The surface our binder covers is a patch of strands and loops, with a helix at its edge, where oily side chains lie among charged ones. It belongs to a DUF4189 domain-containing protein from Xanthomonas, and the binder is a nanobody.

Here is the target: MPPDQSAQQQASRPLGKWIKTWGAVAMGEVGLARDYGVSTGKLSKKEAEQDALARCSKNGAANCQVGLAYFNQCVAVGEPQVEGRPDLMGTVSFNGEGSLEKAISSAQAGCEKKNPQNSCKVIYKACTDQVFKKF

And here is the starting nanobody: QVQLQESGGGVVGPGGSLRLACAFSGRTSGIKIVAWFRQTPGEERDFVAAIRRSSGATSYGDFVEGRFTITRDNAKNTVNLQMNFLKPEDTADYYCAAKVPTRPLDYALYWGQGTQVTVSS

Predicted complex (target, then binder):
Amino acid sequence: MPPDQSAQQQASRPLGKWIKTWGAVAMGEVGLARDYGVSTGKLSKKEAEQDALARCSKNGAANCQVGLAYFNQCVAVGEPQVEGRPDLMGTVSFNGEGSLEKAISSAQAGCEKKNPQNSCKVIYKACTDQVFKKF
Amino acid sequence: QVQLQESGGGVVGPGGSLRLACAFSGRTSGIKIVAWFRQTPGEERDFVAAIRRSSGATSYGDFVEGRFTITRDNAKNTVNLQMNFLKPEDTADYYCAAKVPTRPLDYALYWGQGTQVTVSS
């Protein structure tokens, strides 16, 4: 009876491993309105931030700035509303949490705290993905 | 740290005109957007108009219907609201507000004390 060495050798030598990643959200200005650039799946904070800023600028927005960079977690963005439209005078909330549900509730609550006269809408939500890196 | 003062309110007949001014003082260099709102007793504030100080880009509430024009004078630290073809429905307290950064992408909102506009038939 042959020993089970082949299964143990295959099980003990994986082809790679899953790596936790960075994401970022950037925001800029289009006239009086806002526009956003988002990035996920990056291997460093700097890459995520630069990608989000580049995407924000390519959408035609001016003065793009990073709202949040986040690692191995979820994000949500809360935007204040007035009469069914984005409130141009309000402040956007960027919130990172360990789960999507928590990120959404934090973005809603954070936006309402920053904008006490407004309702708020979650306009973006995401979690970073792990990426597989071969040995 | 920013103070706003409205002026130019008053009483006019229907179809008349008024020009409101919002003057800023204090640390005014950071003001990004100035807006006008109006409020009648017992109601929430309605958005009237806004202007971005750097570009001059504007937006108006739907009820304005081309009758009002917001302008800026950055050298004088003022924003003006020219109101034409006034209707009784335009009767309200008019407030200016300034959006000022406190940190990157974080803002404070400063309000003036208001100026009354009354359009009576």

Numbering runs sequentially along each chain, with no antibody scheme, and every replacement is in the nanobody. All the structures and outcomes you will meet are computed predictions about the interface, not measurements.

## Design 1: Gly30Ser and Leu105Phe

We begin with Gly30Ser in CDR1 and Leu105Phe in CDR3. The glycine has no consistent contact, while the leucine rests on the target's Met27, Gln65 and Phe94.

Predicted engagement falls far below that of the starting design. The nanobody can no longer be placed with confidence. The ring may be too bulky, or the loop may need glycine's flexibility; we cannot separate the two.

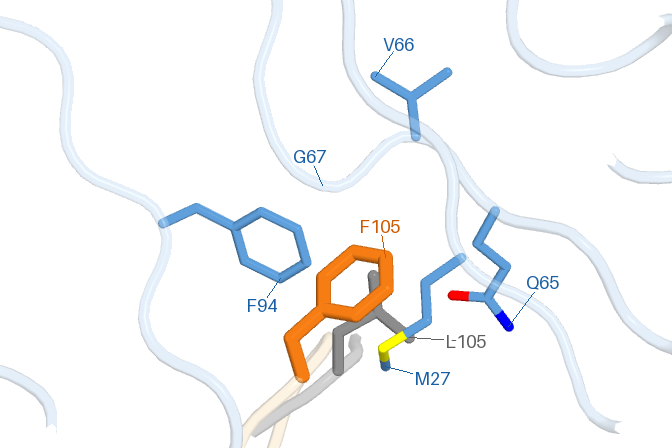
Leu105Phe beside the target's Met27, Gln65 and Phe94, with the old side chain gray, the new one orange and target residues blue. Each close-up shows one of several predicted models, with close polar atoms joined by dashes; some don't hold up in repeat predictions, and the text doesn't count them.

## Design 2: Ile33Arg

In CDR1, Ile33Arg replaces a side chain lying against the target's Leu32 and Met89.

This makes for a much worse predicted binder, with no reliable position on the target. A charge probably suits those oily neighbours poorly.

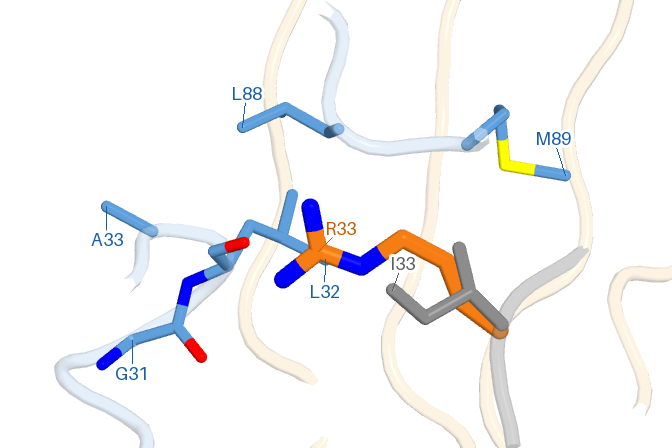
Ile33Arg, laid onto the earlier pose, near the target's Leu32, Leu88 and Met89.

## Design 3: Ile33Phe

Ile33Phe offers the same target residues, Leu32 and Met89, an aromatic ring in place of the isoleucine.

The complex is predicted to bind far less tightly than the starting one, and its geometry is uncertain. Being hydrophobic is apparently not enough: both phenylalanine and arginine may be too large here.

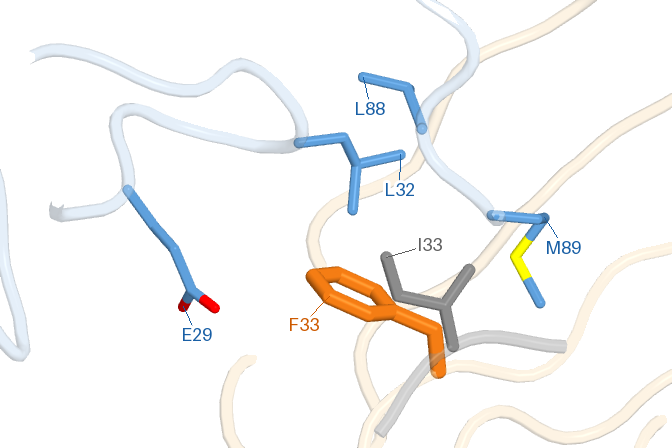
Ile33Phe with the target's Leu32, Leu88 and Met89.

## Design 4: Ala35Ile

Ala35Ile enlarges another CDR1 residue, whose methyl group meets the target's Met89.

Modelled engagement drops sharply, and no dependable arrangement emerges. The alanine probably leaves room that the methionine needs.

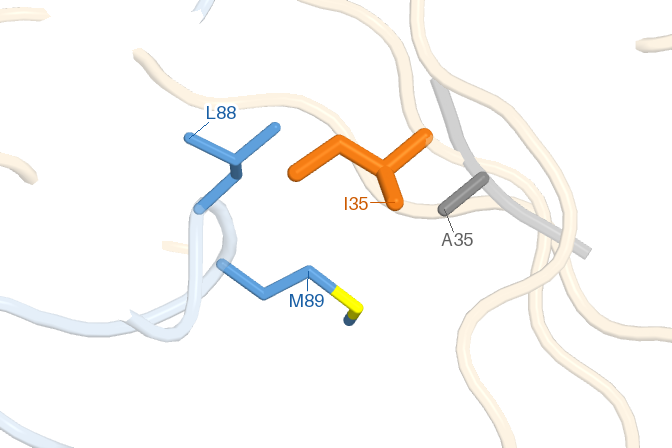
Ala35Ile next to the target's Leu88 and Met89.

## Design 5: Ala98Trp

At the base of CDR3, Ala98Trp replaces a residue that only grazes the target's Met89.

We get a much poorer predicted binder, without a convincing docked position. A light contact need not mean spare space, and tryptophan may crowd the methionine or the nanobody itself.

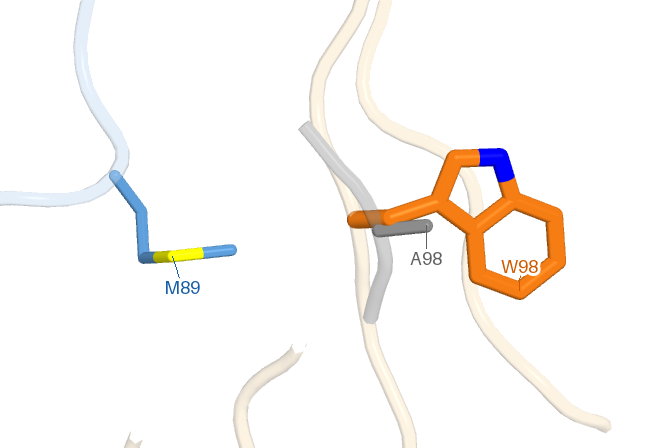
Ala98Trp, laid onto the earlier pose, beside the target's Met89.

## Design 6: Ala57Val

Moving to CDR2, Ala57Val changes a residue sitting against the target's Gly31.

This complex is predicted to bind more tightly than the starting one, so it becomes the best design so far and we carry Val57 forward. The valine still meets Gly31. Elsewhere, the binder's Asp46 settles against the target's Glu83, while its Arg52 loses close packing with the target's Glu29 but keeps their salt bridge. Glycine leaves backbone exposed, and valine plausibly covers it better.

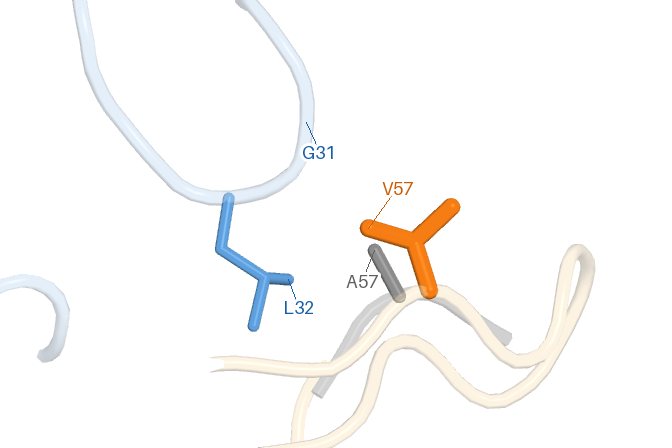
Ala57Val by the target's Gly31 and Leu32.

## Design 7: Ala35Met and Arg52Leu

Now we pair Ala35Met with Arg52Leu. The alanine touches the target's Met89, and the arginine, in CDR2, forms that salt bridge with Glu29.

Expected engagement is greatly reduced relative to the best design so far, and the placement becomes unreliable. Leucine cannot pair with a charge, and methionine may crowd position 35 as isoleucine seemed to. Either could be responsible.

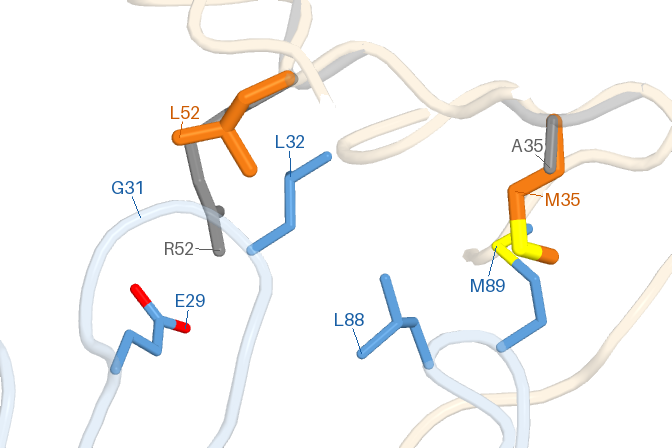
Arg52Leu and Ala35Met, laid onto the earlier pose, with the target's Glu29, Gly31 and Met89.

## Design 8: Thr58Val and Tyr107His

Here we have Thr58Val in CDR2 and Tyr107His in CDR3. The threonine brushes the target's Leu32, and the tyrosine lies against its Thr91.

The predicted binder is much worse than the best design so far. Valine keeps the faint contact, while histidine only skims the target's Gly90 and Thr91. The smaller ring may cover too little, though valine's share is unknown.

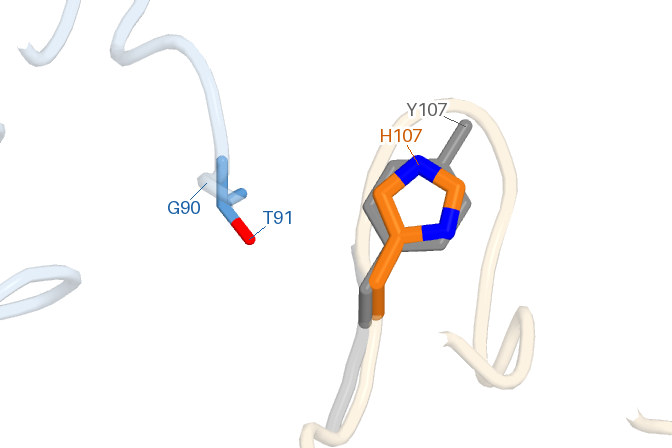
Tyr107His near the target's Gly90 and Thr91.

## Design 9: Pro101Ala and Asp106Glu

Pro101Ala and Asp106Glu both fall in CDR3. The proline has no lasting contact, and the aspartate forms a salt bridge with Lys114 on the target's helix.

The complex is predicted to bind more tightly, and both replacements join Val57 in the best design so far. Ala101 stays clear of the target, and Glu106 keeps the bridge. The binder's Tyr107 gains a backbone hydrogen bond to the target's Thr91, Arg52 again lies close against Glu29, and Asp46 eases off Glu83. A longer acid or a freer backbone may let the loop settle, but neither is tested alone.

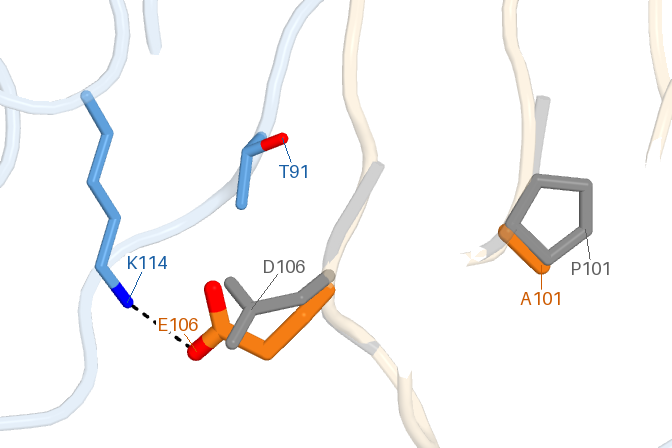
Asp106Glu and Pro101Ala, with the target's Thr91 and Lys114.

## Design 10: Thr58Ile and Glu106Trp

Thr58Ile changes the residue brushing the target's Leu32, and Glu106Trp changes the partner of its Lys114.

Computed engagement is far below that of the best design so far. Isoleucine still only brushes Leu32, and tryptophan leans on the lysine with no salt bridge. Losing the charge pair is a plausible cause, although both replacements of Thr58 also remove a hydroxyl that might matter.

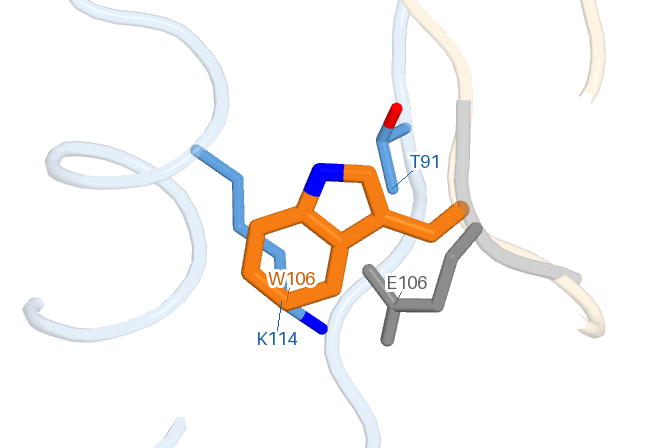
Glu106Trp with the target's Lys114 and Thr91.

## Design 11: Ala98Trp and Lys99Trp

Ala98Trp returns, alongside Lys99Trp. Ala98 grazes the target's Met89. Lys99 lies along that methionine and hydrogen bonds to the backbone of the target's Leu88 and Gly90, despite the like charge of Arg34 nearby.

These make for a far weaker predicted binder, with no trustworthy placement. Ala98Trp did as much alone, so we learn little about the lysine.

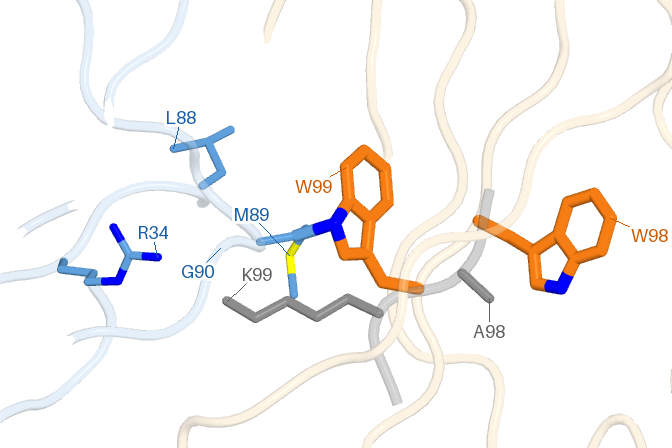
Lys99Trp and Ala98Trp by the target's Arg34, Leu88, Met89 and Gly90.

## Design 12: Pro104Arg and Leu105Tyr

Further along CDR3 come Pro104Arg and Leu105Tyr. The proline just reaches the target's Gln65, and the leucine covers its Met27, Gln65 and Phe94.

The complex is expected to bind much less tightly than the best design so far. Yet arginine hydrogen bonds to the backbone of the target's Val66. Tyrosine keeps leucine's partners, extends to Val66 and Gly67, and bonds to the Gln65 backbone. These contacts do not explain the loss; perhaps the loop misses proline's stiffness.

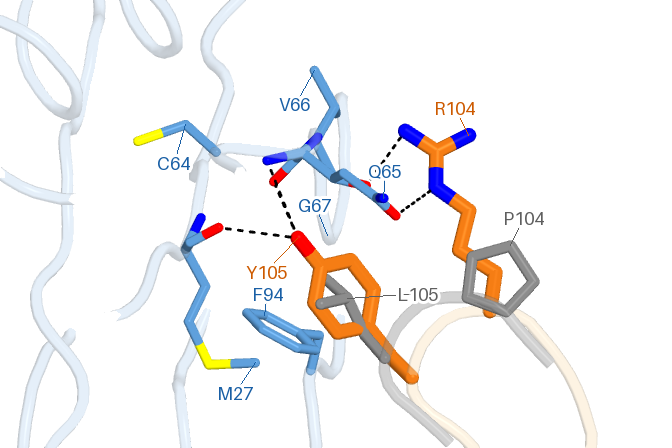
Leu105Tyr and Pro104Arg along the target's Met27, Gln65, Val66, Gly67 and Phe94.

## Design 13: Arg52Ser and Lys99Met

Arg52Ser replaces the arginine that pairs with the target's Glu29 and bonds to its Gly31 backbone. Lys99Met replaces the lysine that holds the target's loop around Met89.

Predicted engagement falls steeply, leaving the binding geometry unresolved. Serine is short and uncharged, and methionine's side chain cannot donate lysine's hydrogen bonds, so either loss could matter.

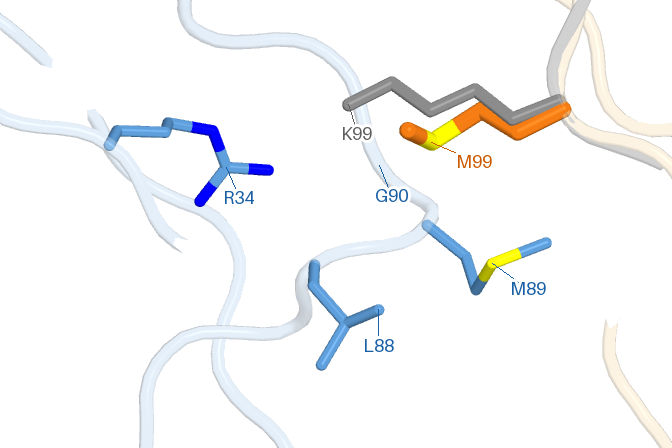
Lys99Met, laid onto the earlier pose, among the target's Arg34, Leu88, Met89 and Gly90.

## Design 14: Val57Leu and Glu106Trp

Val57Leu lengthens the side chain over the target's Gly31, and Glu106Trp again replaces the acid facing its Lys114.

The result is a much worse binder in the model, and one that cannot be confidently docked. Design 10 stayed in place with this tryptophan, which hints that leucine overfills position 57, without proving it.

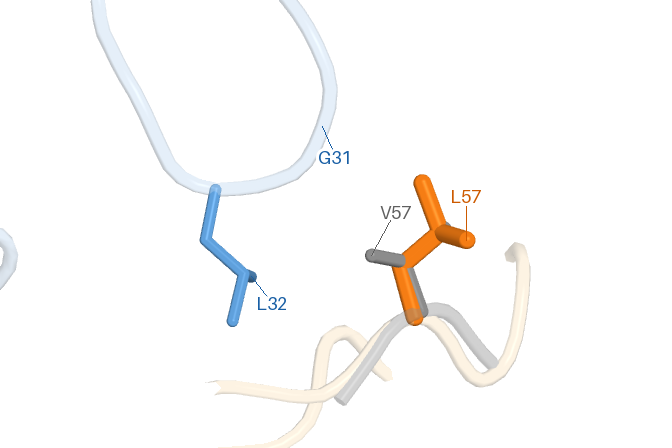
Val57Leu beside the target's Gly31 and Leu32.

## Design 15: Ala50Val and Lys99Asp

Ala50Val enlarges a CDR2 residue in glancing contact with the target's Leu32 and Leu88. Lys99Asp reverses the charge beside the target's Arg34, where lysine bonds to the Leu88 and Gly90 backbone.

Predicted binding is far looser than for the best design so far, with no settled orientation. An acid might seem to suit Arg34, but it cannot donate those hydrogen bonds. Crowding by the valine is also possible.

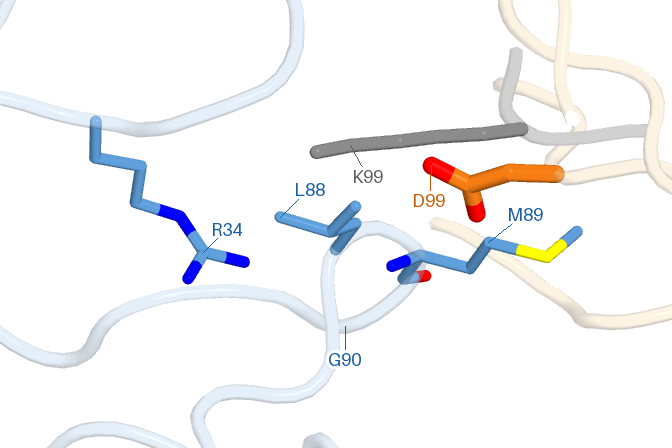
Lys99Asp with the target's Arg34, Leu88, Met89 and Gly90.

## Design 16: Leu105Ala

Leu105Ala, on its own, trims the side chain spanning the target's Met27, Gln65 and Phe94.

Modelled engagement is greatly reduced. Alanine still touches Phe94 and makes a backbone hydrogen bond with Gln65, but no longer reaches Met27. The binder's Pro104 closes on Gln65, and its Asp46 moves away from Glu83. These shifts apparently cannot make up for the missing hydrophobic bulk.

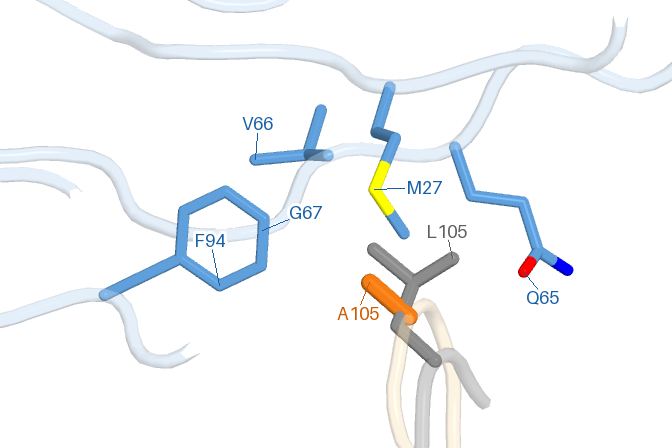
Leu105Ala facing the target's Met27, Gln65 and Phe94.

## Design 17: Leu105His

Leu105His puts a polar ring where leucine meets the same Met27, Gln65 and Phe94.

This makes for a worse predicted binder than the best design so far, though the drop is smaller than with alanine. Histidine keeps those partners and bonds to the Gln65 backbone. The binder's Tyr107 loses its hydrogen bond to Thr91, and Asp46 again leaves Glu83. Filling the space seems to help, but leucine's shape and oiliness probably fit better.

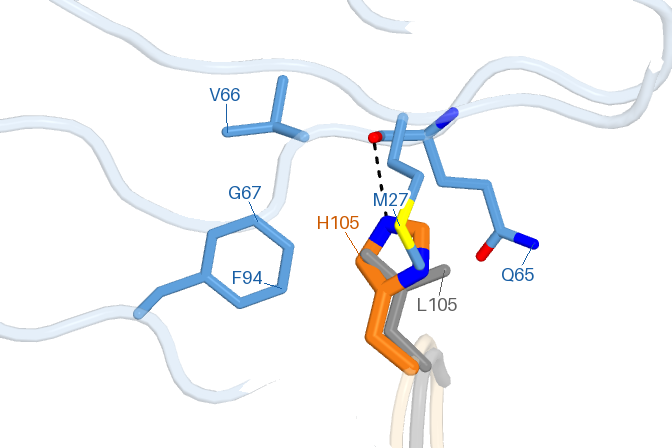
Leu105His against the target's Met27, Gln65 and Phe94.

## Design 18: Arg52Ser and Tyr107His

Arg52Ser is now combined with Tyr107His. The arginine engages the target's Glu29 and Gly31, while the tyrosine rests on its Thr91 and makes a backbone hydrogen bond there.

The complex is predicted to bind far less tightly than the best design so far. Serine touches the target's Leu32 instead, histidine hardly reaches Thr91, and the binder's Asp46 drifts from Glu83. Both lost anchors probably contribute, in shares we cannot assign.

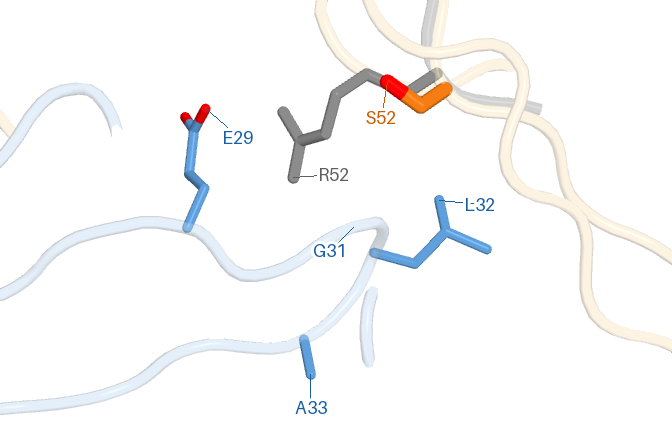
Arg52Ser near the target's Glu29, Gly31 and Leu32.

## What the predictions favor

The overall best is design 9, carrying Ala57Val, Pro101Ala and Asp106Glu. It is predicted to bind better than the start, with a confidently modelled interface.

Its sequence is: QVQLQESGGGVVGPGGSLRLACAFSGRTSGIKIVAWFRQTPGEERDFVAAIRRSSGVTSYGDFVEGRFTITRDNAKNTVNLQMNFLKPEDTADYYCAAKVATRPLEYALYWGQGTQVTVSS

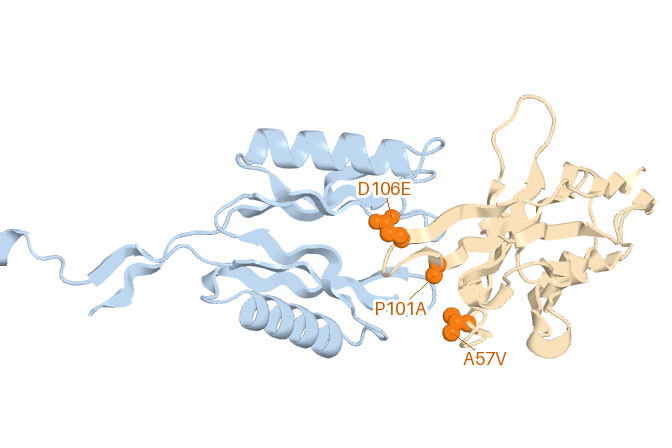
The final complex, with the target pale blue, the binder pale orange and the side chains that differ from the start as orange spheres.

So what does this target want? The predictions favor a snug hydrophobic cradle for its Met89, built from the binder's Ile33, Ala35, Phe37, Lys99 and Leu109, with Ile33 also meeting Leu32 and Leu88. They favor leucine at binder position 105, over the target's Met27, Gln65 and Phe94, and valine at 57, over its Gly31.

The other anchors are less certain, because they only change in pairs. The models favor keeping Arg52 for the target's Glu29, Lys99 for the backbone of Leu88 and Gly90, an acid at 106 for Lys114, and Tyr107 for Thr91.

What they suggest avoiding is extra bulk at binder positions 33, 35 and 98, a small or polar side chain at 105, and giving up a salt bridge or backbone hydrogen bond for more oily surface.